Q: The target is a bacterial DUF5666 domain-containing protein, with this sequence: MRRALAIASALILPSAAFAHHSAIRFDLTIRDNRVSGIVKEWEPANPHTKIVLEITDEKGTRDVEFEGHSRNNYYRGGWRDGMVKVGDKITLIAAPTRDGSDGGYALGVITADGTRF

The starting minibinder is: QRRRRRRRRQQIQQQIRQQLQQIQQLIQQLQQQYQQLQENGNSEAYEEYFQLYEQIDELIDQVQEQLIENNIPELLEEYEELVYEFDQFRPI

The two are predicted to dock like this:
């Protein structure tokens, strides 16, 4: 028989190119940067969650978009529907962008009541 | 054939077991990288660690989808044990 099963390669390899994009844009060596703001958008999704916070600092008040872990990853970290709502004040543990622009990667989320996922 | 459905399910189950073994090996690599980062971490090493972490995380999602789509509860405990071990390495 010559029906060799070449199935291992398709099932073994994750989407390395997509994961590589996230790691390239953000400085992951900075793991203690905290950014607080008012939730404008919370869109849990795979492979990455979209988070928009209204942030007020020396530059004024503006909406800033963050990329986060996947919906499934946050769920395993303790997130449940309803924990993050538009209007909540939350804090992100956010790896900043490498170029210093607004944004970051939300390695963790701290809700207003102190729950962390 | 009436046994075709059973053989296909067994074949899918065996493929998922192979994926779980691969995930376990990748988690061992992740643990080694994590230990090295605690002593001499640098930007390139953290990038490699995060890339490996995200690769494992995506593979875990693929396995979960297959377990649900094919209704293979026999592998859930093994899957959950691996995910629990992996989640110790979340990069926060």
């Amino acid at each position: 028989m010559r029906r060799a099963l070449a199935i291992a390669s398709a099932l073994i390899l994750p989407s390395a190119a997509f994961a590589h994009h996230s790691a390239i844009r953000f400085d992951l060596t900075i793991r203690d940067n905290r950014v607080s703001g008012i939730v404008k958008e919370w869109e849990p999704a795979n492979p990455h969650t979209k988070i928009v916070l209204e942030i007020t600092d020396e530059k004024g008040t503006r909406d800033v978009e963050f990329e986060g872990h996947s919906r499934n990853n946050y769920y395993r970290g303790g997130w449940r529907d309803g924990m993050v709502k538009v209007g909540d004040k939350i804090t992100l543990i956010a790896a900043p962008t490498r170029d210093g622009s607004d944004g970051g990667y939300a390695l963790g989320v701290i809700t207003a009541d102190g729950t962390r996922f | 054939q009436r046994r075709r459905r059973r053989r296909r399910r067994q074949q899918i189950q065996q493929q998922i077991r192979q994926q779980l073994q691969q995930i376990q090996q990748l988690i061992q690599q992740l643990q080694q990288q994590y230990q090295q980062l605690q002593e001499n971490g640098n930007s390139e090493a953290y990038e490699e660690y995060f890339q490996l972490y995200e690769q494992i995380d995506e593979l875990i999602d693929q396995v979960q989808e297959q377990l649900i789509e094919n209704n293979i509860p026999e592998l859930l405990e093994e899957y959950e044990e691996l995910v629990y071990e992996f989640d110790q390495f979340r990069p926060i």

A: All structures and binding effects here are computed, not measured.

Q: Does predicted binding rise after swapping the binder's Asp61 to Asn?

A: Yes, it rises, and this design becomes the current lead. In helix 2, Asn61 gives up aspartate's salt bridge to target Arg76, keeps its hold on target Asn72 and adds a hydrogen bond to target Ser70, as does binder Asp57. An amide, which both donates and accepts hydrogen bonds, may suit this polar patch.

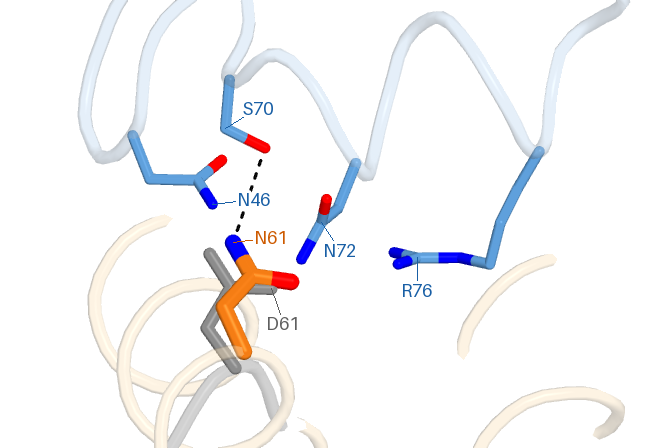
Asp61 to Asn near Ser70, Asn72 and Arg76, with the old side chain gray, the new orange and target residues blue. In every panel, a dashed line is a polar contact in that particular model; a bond that most other predictions lack is treated as absent in the text.

Q: Would Asn61 to Lys with Arg90 to Tyr make predicted binding worse or better?

A: Far worse. No reliable pose emerges. Asn61 hydrogen-bonded to target Ser70 and Asn72, and loop residue Arg90 to target Asn73. Lysine might be repelled by target Arg76, but either swap could be responsible.

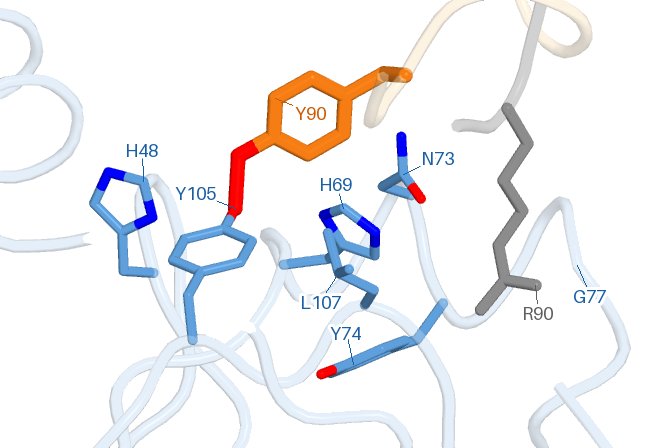
Arg90 to Tyr near target Asn73, Tyr74 and Leu107.

Q: Is the Gln55 to Asn variant predicted to bind more tightly than the current lead?

A: No, binding is essentially unchanged. This helix 2 glutamine has no lasting target contact, and asparagine only grazes target Ser15 and Ala19.

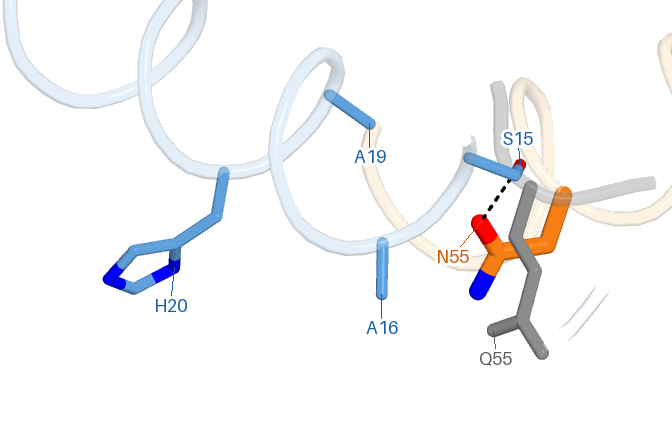
Gln55 to Asn near target Ser15 and Ala19.

Q: Is the binder expected to be worse after Asn70 to Phe?

A: No, it binds about the same. Neither side chain at this helix 2 position engages the target, though binder Tyr46 gains a hydrogen bond to target Arg31.

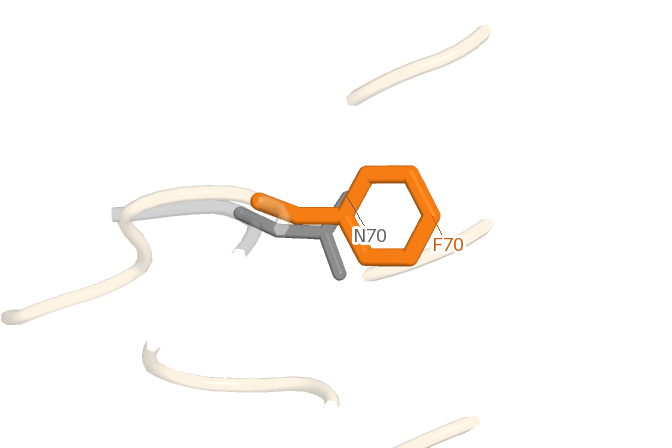
Asn70 to Phe, with no target residue nearby.

Q: Would you call the modelled binder stronger or weaker with Phe86 to Ala?

A: Much weaker. Phe86, in helix 3, only brushes target Arg76, and alanine loses even that. Binder Arg90 now rests against target Asn73, while binder Ile92 leaves target Leu107. So slight a contact hardly explains the drop; the ring may support the binder's own fold.

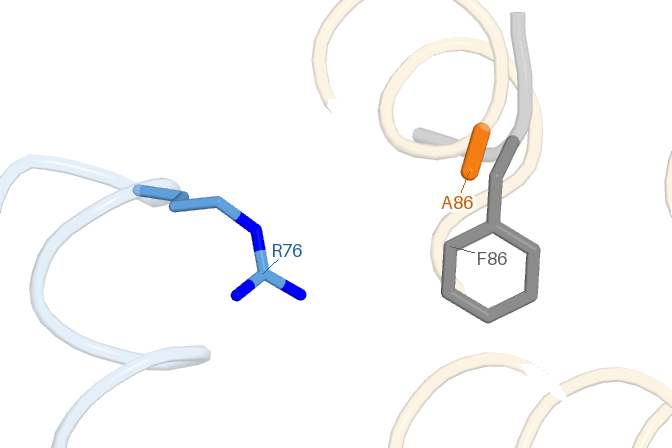
Phe86 to Ala beside target Arg76.

Q: Does computed binding rise after Phe50 to Asn with Glu58 to Phe?

A: No, it falls sharply, leaving no dependable pose. In helix 2, Phe50 lay against target Leu28 and Tyr105, and Glu58 against target Pro47. Small, polar asparagine plausibly covers that hydrophobic surface poorly, but the swaps' effects cannot be separated.

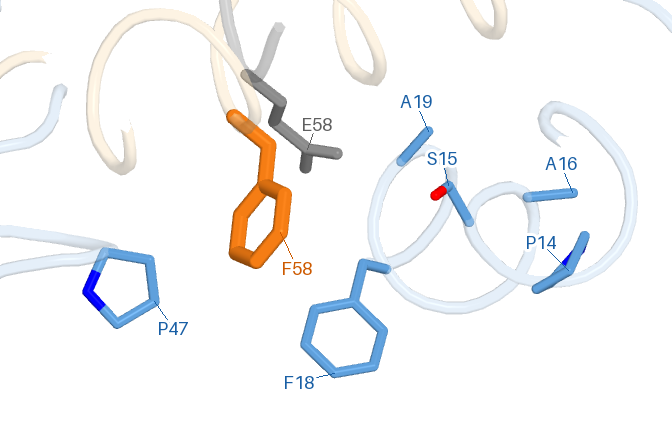
Glu58 to Phe near target Ser15, Phe18 and Pro47.

Q: Would Phe86 to Trp with Asp87 to Glu worsen or improve the prediction?

A: It worsens greatly. Both new helix 3 side chains lie against target Arg76, but Asp87's salt bridge to it disappears. New hydrogen bonds, from binder Glu58 to target Ser15 and binder Asn61 to Arg76, do not compensate. The larger pair may fit poorly.

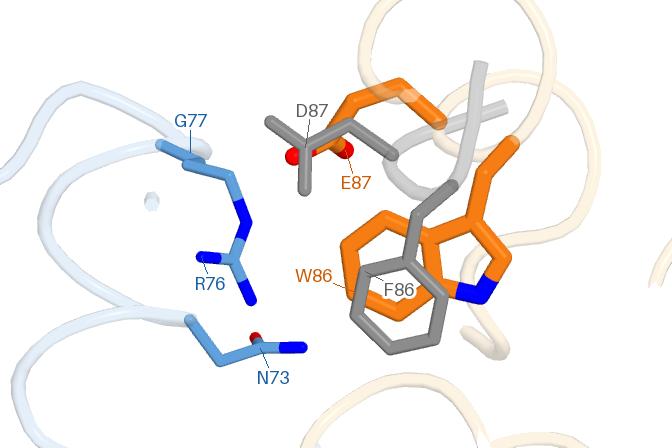
Phe86 to Trp and Asp87 to Glu near target Asn73, Arg76 and Gly77.

Q: Does the design with Phe50 to Leu and Glu54 to Asp bind more tightly in the model?

A: No, binding is weaker. Leu50 still meets target Leu28 and Asp54 still hydrogen-bonds to target His48, but both lose target Tyr105, perhaps through shorter reach. Binder Tyr46 and Glu47 also lose packing against target Leu28 and Ala23, respectively.

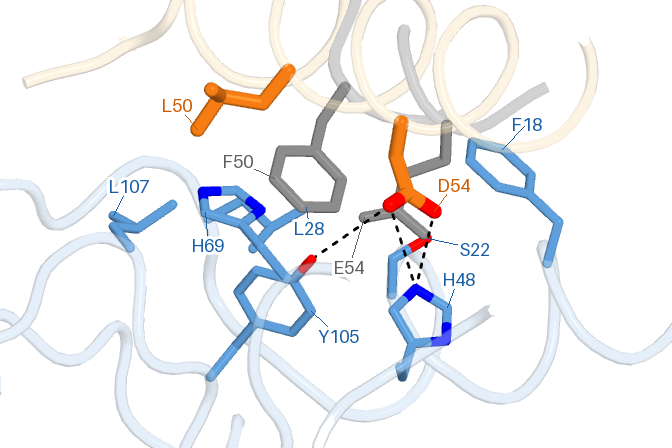
Phe50 to Leu and Glu54 to Asp near target Leu28, His48 and Tyr105.

Q: Is predicted binding worse than the current lead's after Phe50 to Leu with Asn61 to Glu?

A: Yes, much worse, with no trustworthy pose. This removes both the ring against target Leu28 and Tyr105 and the amide bonded to target Ser70 and Asn72. Disturbing two separate patches may be too much.

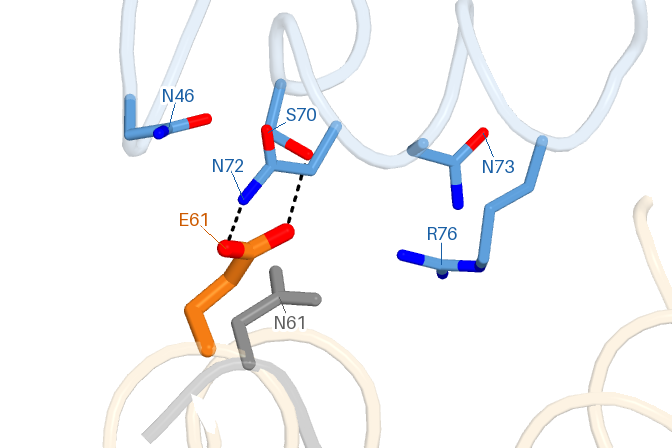
Asn61 to Glu near target Ser70, Asn72 and Arg76.

Q: Would Gln64 to Met give a stronger or weaker predicted binder?

A: Weaker. Gln64, in helix 2, hydrogen-bonds to target Asn72, while nonpolar methionine finds no stable contact. The pose moves and binder Glu47 leaves target Ala23, suggesting that the amide helps position the helix.

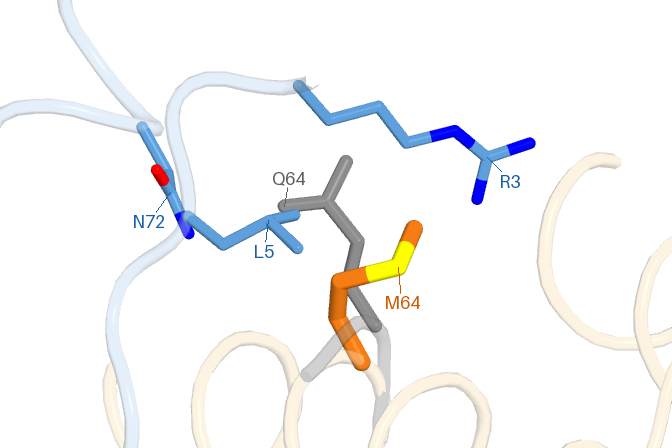
Gln64 to Met near target Asn72.

Q: Does modelled binding rise after Glu47 to Ala with Gln51 to Glu?

A: Yes, it rises, making this the current lead. Position 47 loses its salt bridge to target Arg98 and most of its contact with target Ala23. One helical turn along, position 51, previously unengaged, hydrogen-bonds to target His20 and lies against it and Ala23. The binder resettles, its Ser43 bonding to Arg98 and its Phe50 reaching Ala23. The pair may seat helix 2 better.

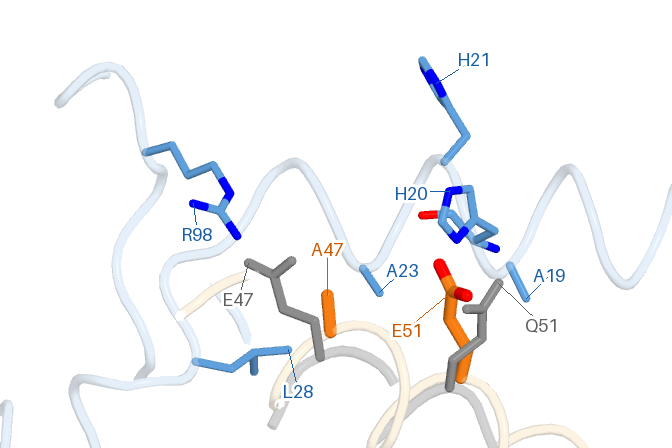
Glu47 to Ala and Gln51 to Glu near target His20, Ala23 and Arg98.

Q: Would Asn42 to Arg with Asn61 to Tyr be expected to bind worse or better?

A: Far worse. Loop position 42 loses its faint touch on target Thr29. Tyr61 leans on target Asn46, abandoning Ser70 and Asn72. The pose changes, parting binder Ser43 from target Arg98 and binder Phe50 from target Ala23. Tyrosine may be too bulky, though it is not tested alone.

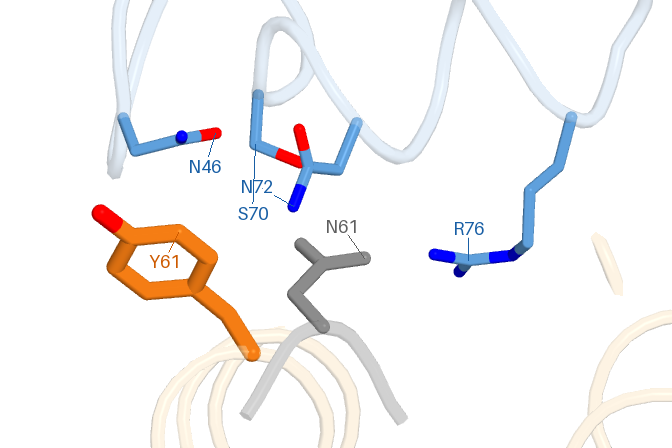
Asn61 to Tyr near target Asn46, Ser70 and Asn72.

Q: Does Asn70 to Phe tighten computed binding in this current lead?

A: No, it is essentially unchanged. Position 70 again stays clear of the target, and binder Glu58 loses contact with target Pro47 at no evident cost.

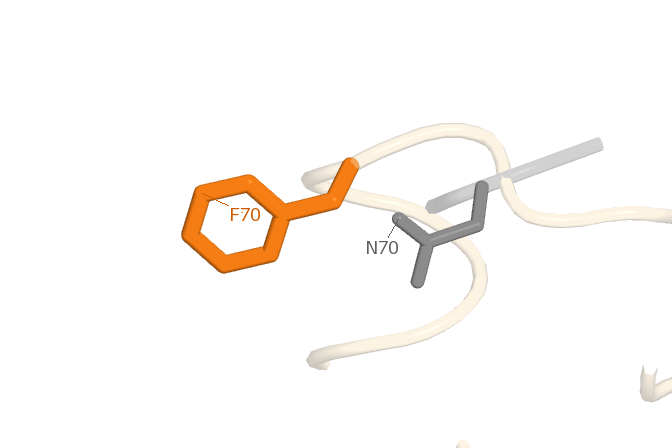
Asn70 to Phe, with no target residue close enough to draw.

Q: Is the predicted binder worse after Ser43 to Gln with Tyr49 to Val?

A: No, it binds better and becomes the current lead. Early in helix 2, Gln43 keeps serine's hydrogen bond to target Arg98, adds one to target Asp27, and nestles against both and Thr29. Binder Glu44 gains a salt bridge to Arg98, binder Asn61 bonds to target Arg76, and binder Pro91 meets target His69. Glutamine's reach plausibly helps, but Val49 could contribute indirectly, although neither it nor tyrosine engages the target.

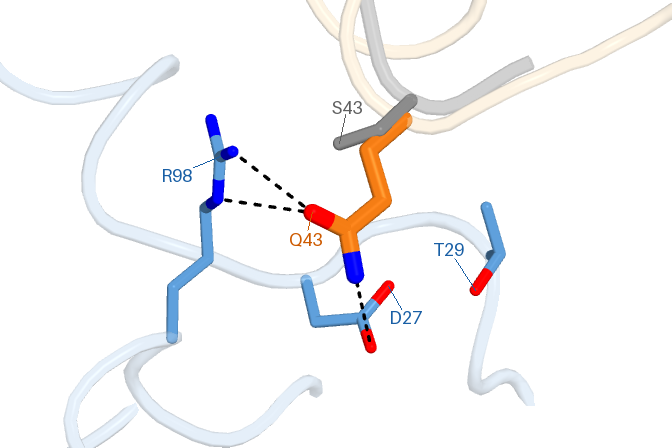
Ser43 to Gln near target Asp27, Thr29 and Arg98.

Q: With Leu37 to Ala and Gly41 to Pro, is the modelled binder stronger or weaker?

A: Weaker. These positions, in helix 1 and the following loop, lack lasting target contacts before and after. Yet the pose shifts, and binder Gln43 trades its hydrogen bonds with target Asp27 and Arg98 for the backbone of target Phe26 and Leu28. Lost internal packing or a stiffer turn might redirect helix 2.

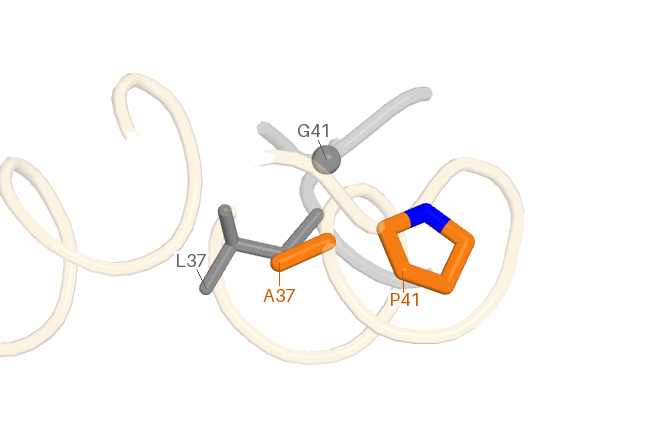
Leu37 to Ala and Gly41 to Pro, with no target residue nearby.

Q: Does predicted binding rise after Pro91 to Met?

A: No, it falls. Pro91, in the binder's tail, sits against target His69 and Leu107, whereas methionine merely skims target Arg31. The compact, rigid ring probably holds the tail in place.

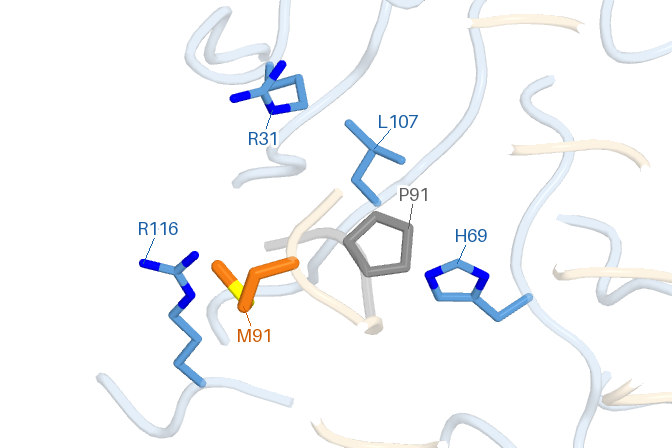
Pro91 to Met near target Arg31, His69 and Leu107.

Q: Would Ala47 to Ile with Asp57 to Glu make computed binding worse or better?

A: Worse. Ala47 has settled against target Ile24, which isoleucine only grazes. Glu57 keeps aspartate's bonds to target Ser70, Asn73 and Arg76. However, the pose moves: binder Gln43 and Glu44 lose their bonds to target Arg98, and binder Asn61 its bond to Ser70. Extra bulk at either position may displace helix 2.

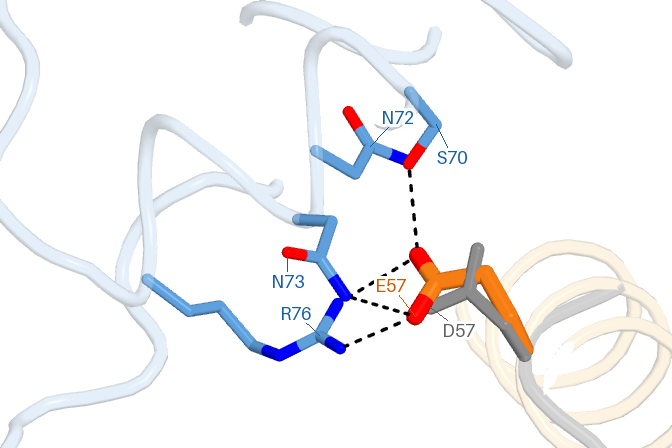
Asp57 to Glu near target Ser70, Asn73 and Arg76, with the old binder laid onto the new pose.

Q: Which design is best overall?

A: The one carrying Ser43 to Gln, Glu47 to Ala, Tyr49 to Val, Gln51 to Glu and Asp61 to Asn. It is predicted to bind far better than the start, with a confidently modelled interface.

Its sequence is: QRRRRRRRRQQIQQQIRQQLQQIQQLIQQLQQQYQQLQENGNQEAYAEVFELYEQIDELINQVQEQLIENNIPELLEEYEELVYEFDQFRPI

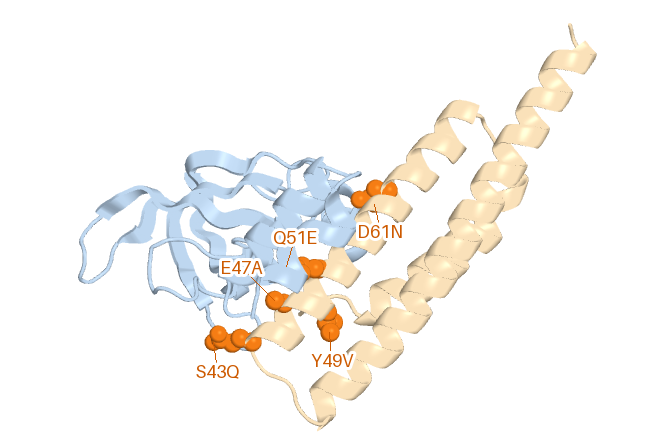
The final complex, with the target pale blue, the binder pale orange and side chains differing from the start as orange spheres.

Q: What does this target want from a binder?

A: The predictions favor an interface carried mainly by helix 2. It begins with a long amide at 43, reaching target Asp27 and Arg98, and an acid at 44 for Arg98. Its middle pairs small Ala47 with Glu51 beside target His20, Ala23 and Ile24, while Phe50 and Glu54 engage target Tyr105. Further along, Asp57 and amides at 61 and 64 match the polar patch of target Ser70, Asn72, Asn73 and Arg76. Beyond this helix, the predictions favor keeping Phe86, Asp87 against target Arg76, and Pro91 against target His69 and Leu107.

They disfavor alanine at 86 and methionine at 64 or 91. On evidence from paired swaps only, they also discourage shrinking 50 and 54, enlarging 47, 57, 61 or the 86–87 pair, and altering the turn before helix 2. Positions 55 and 70 appear indifferent to the swaps tried.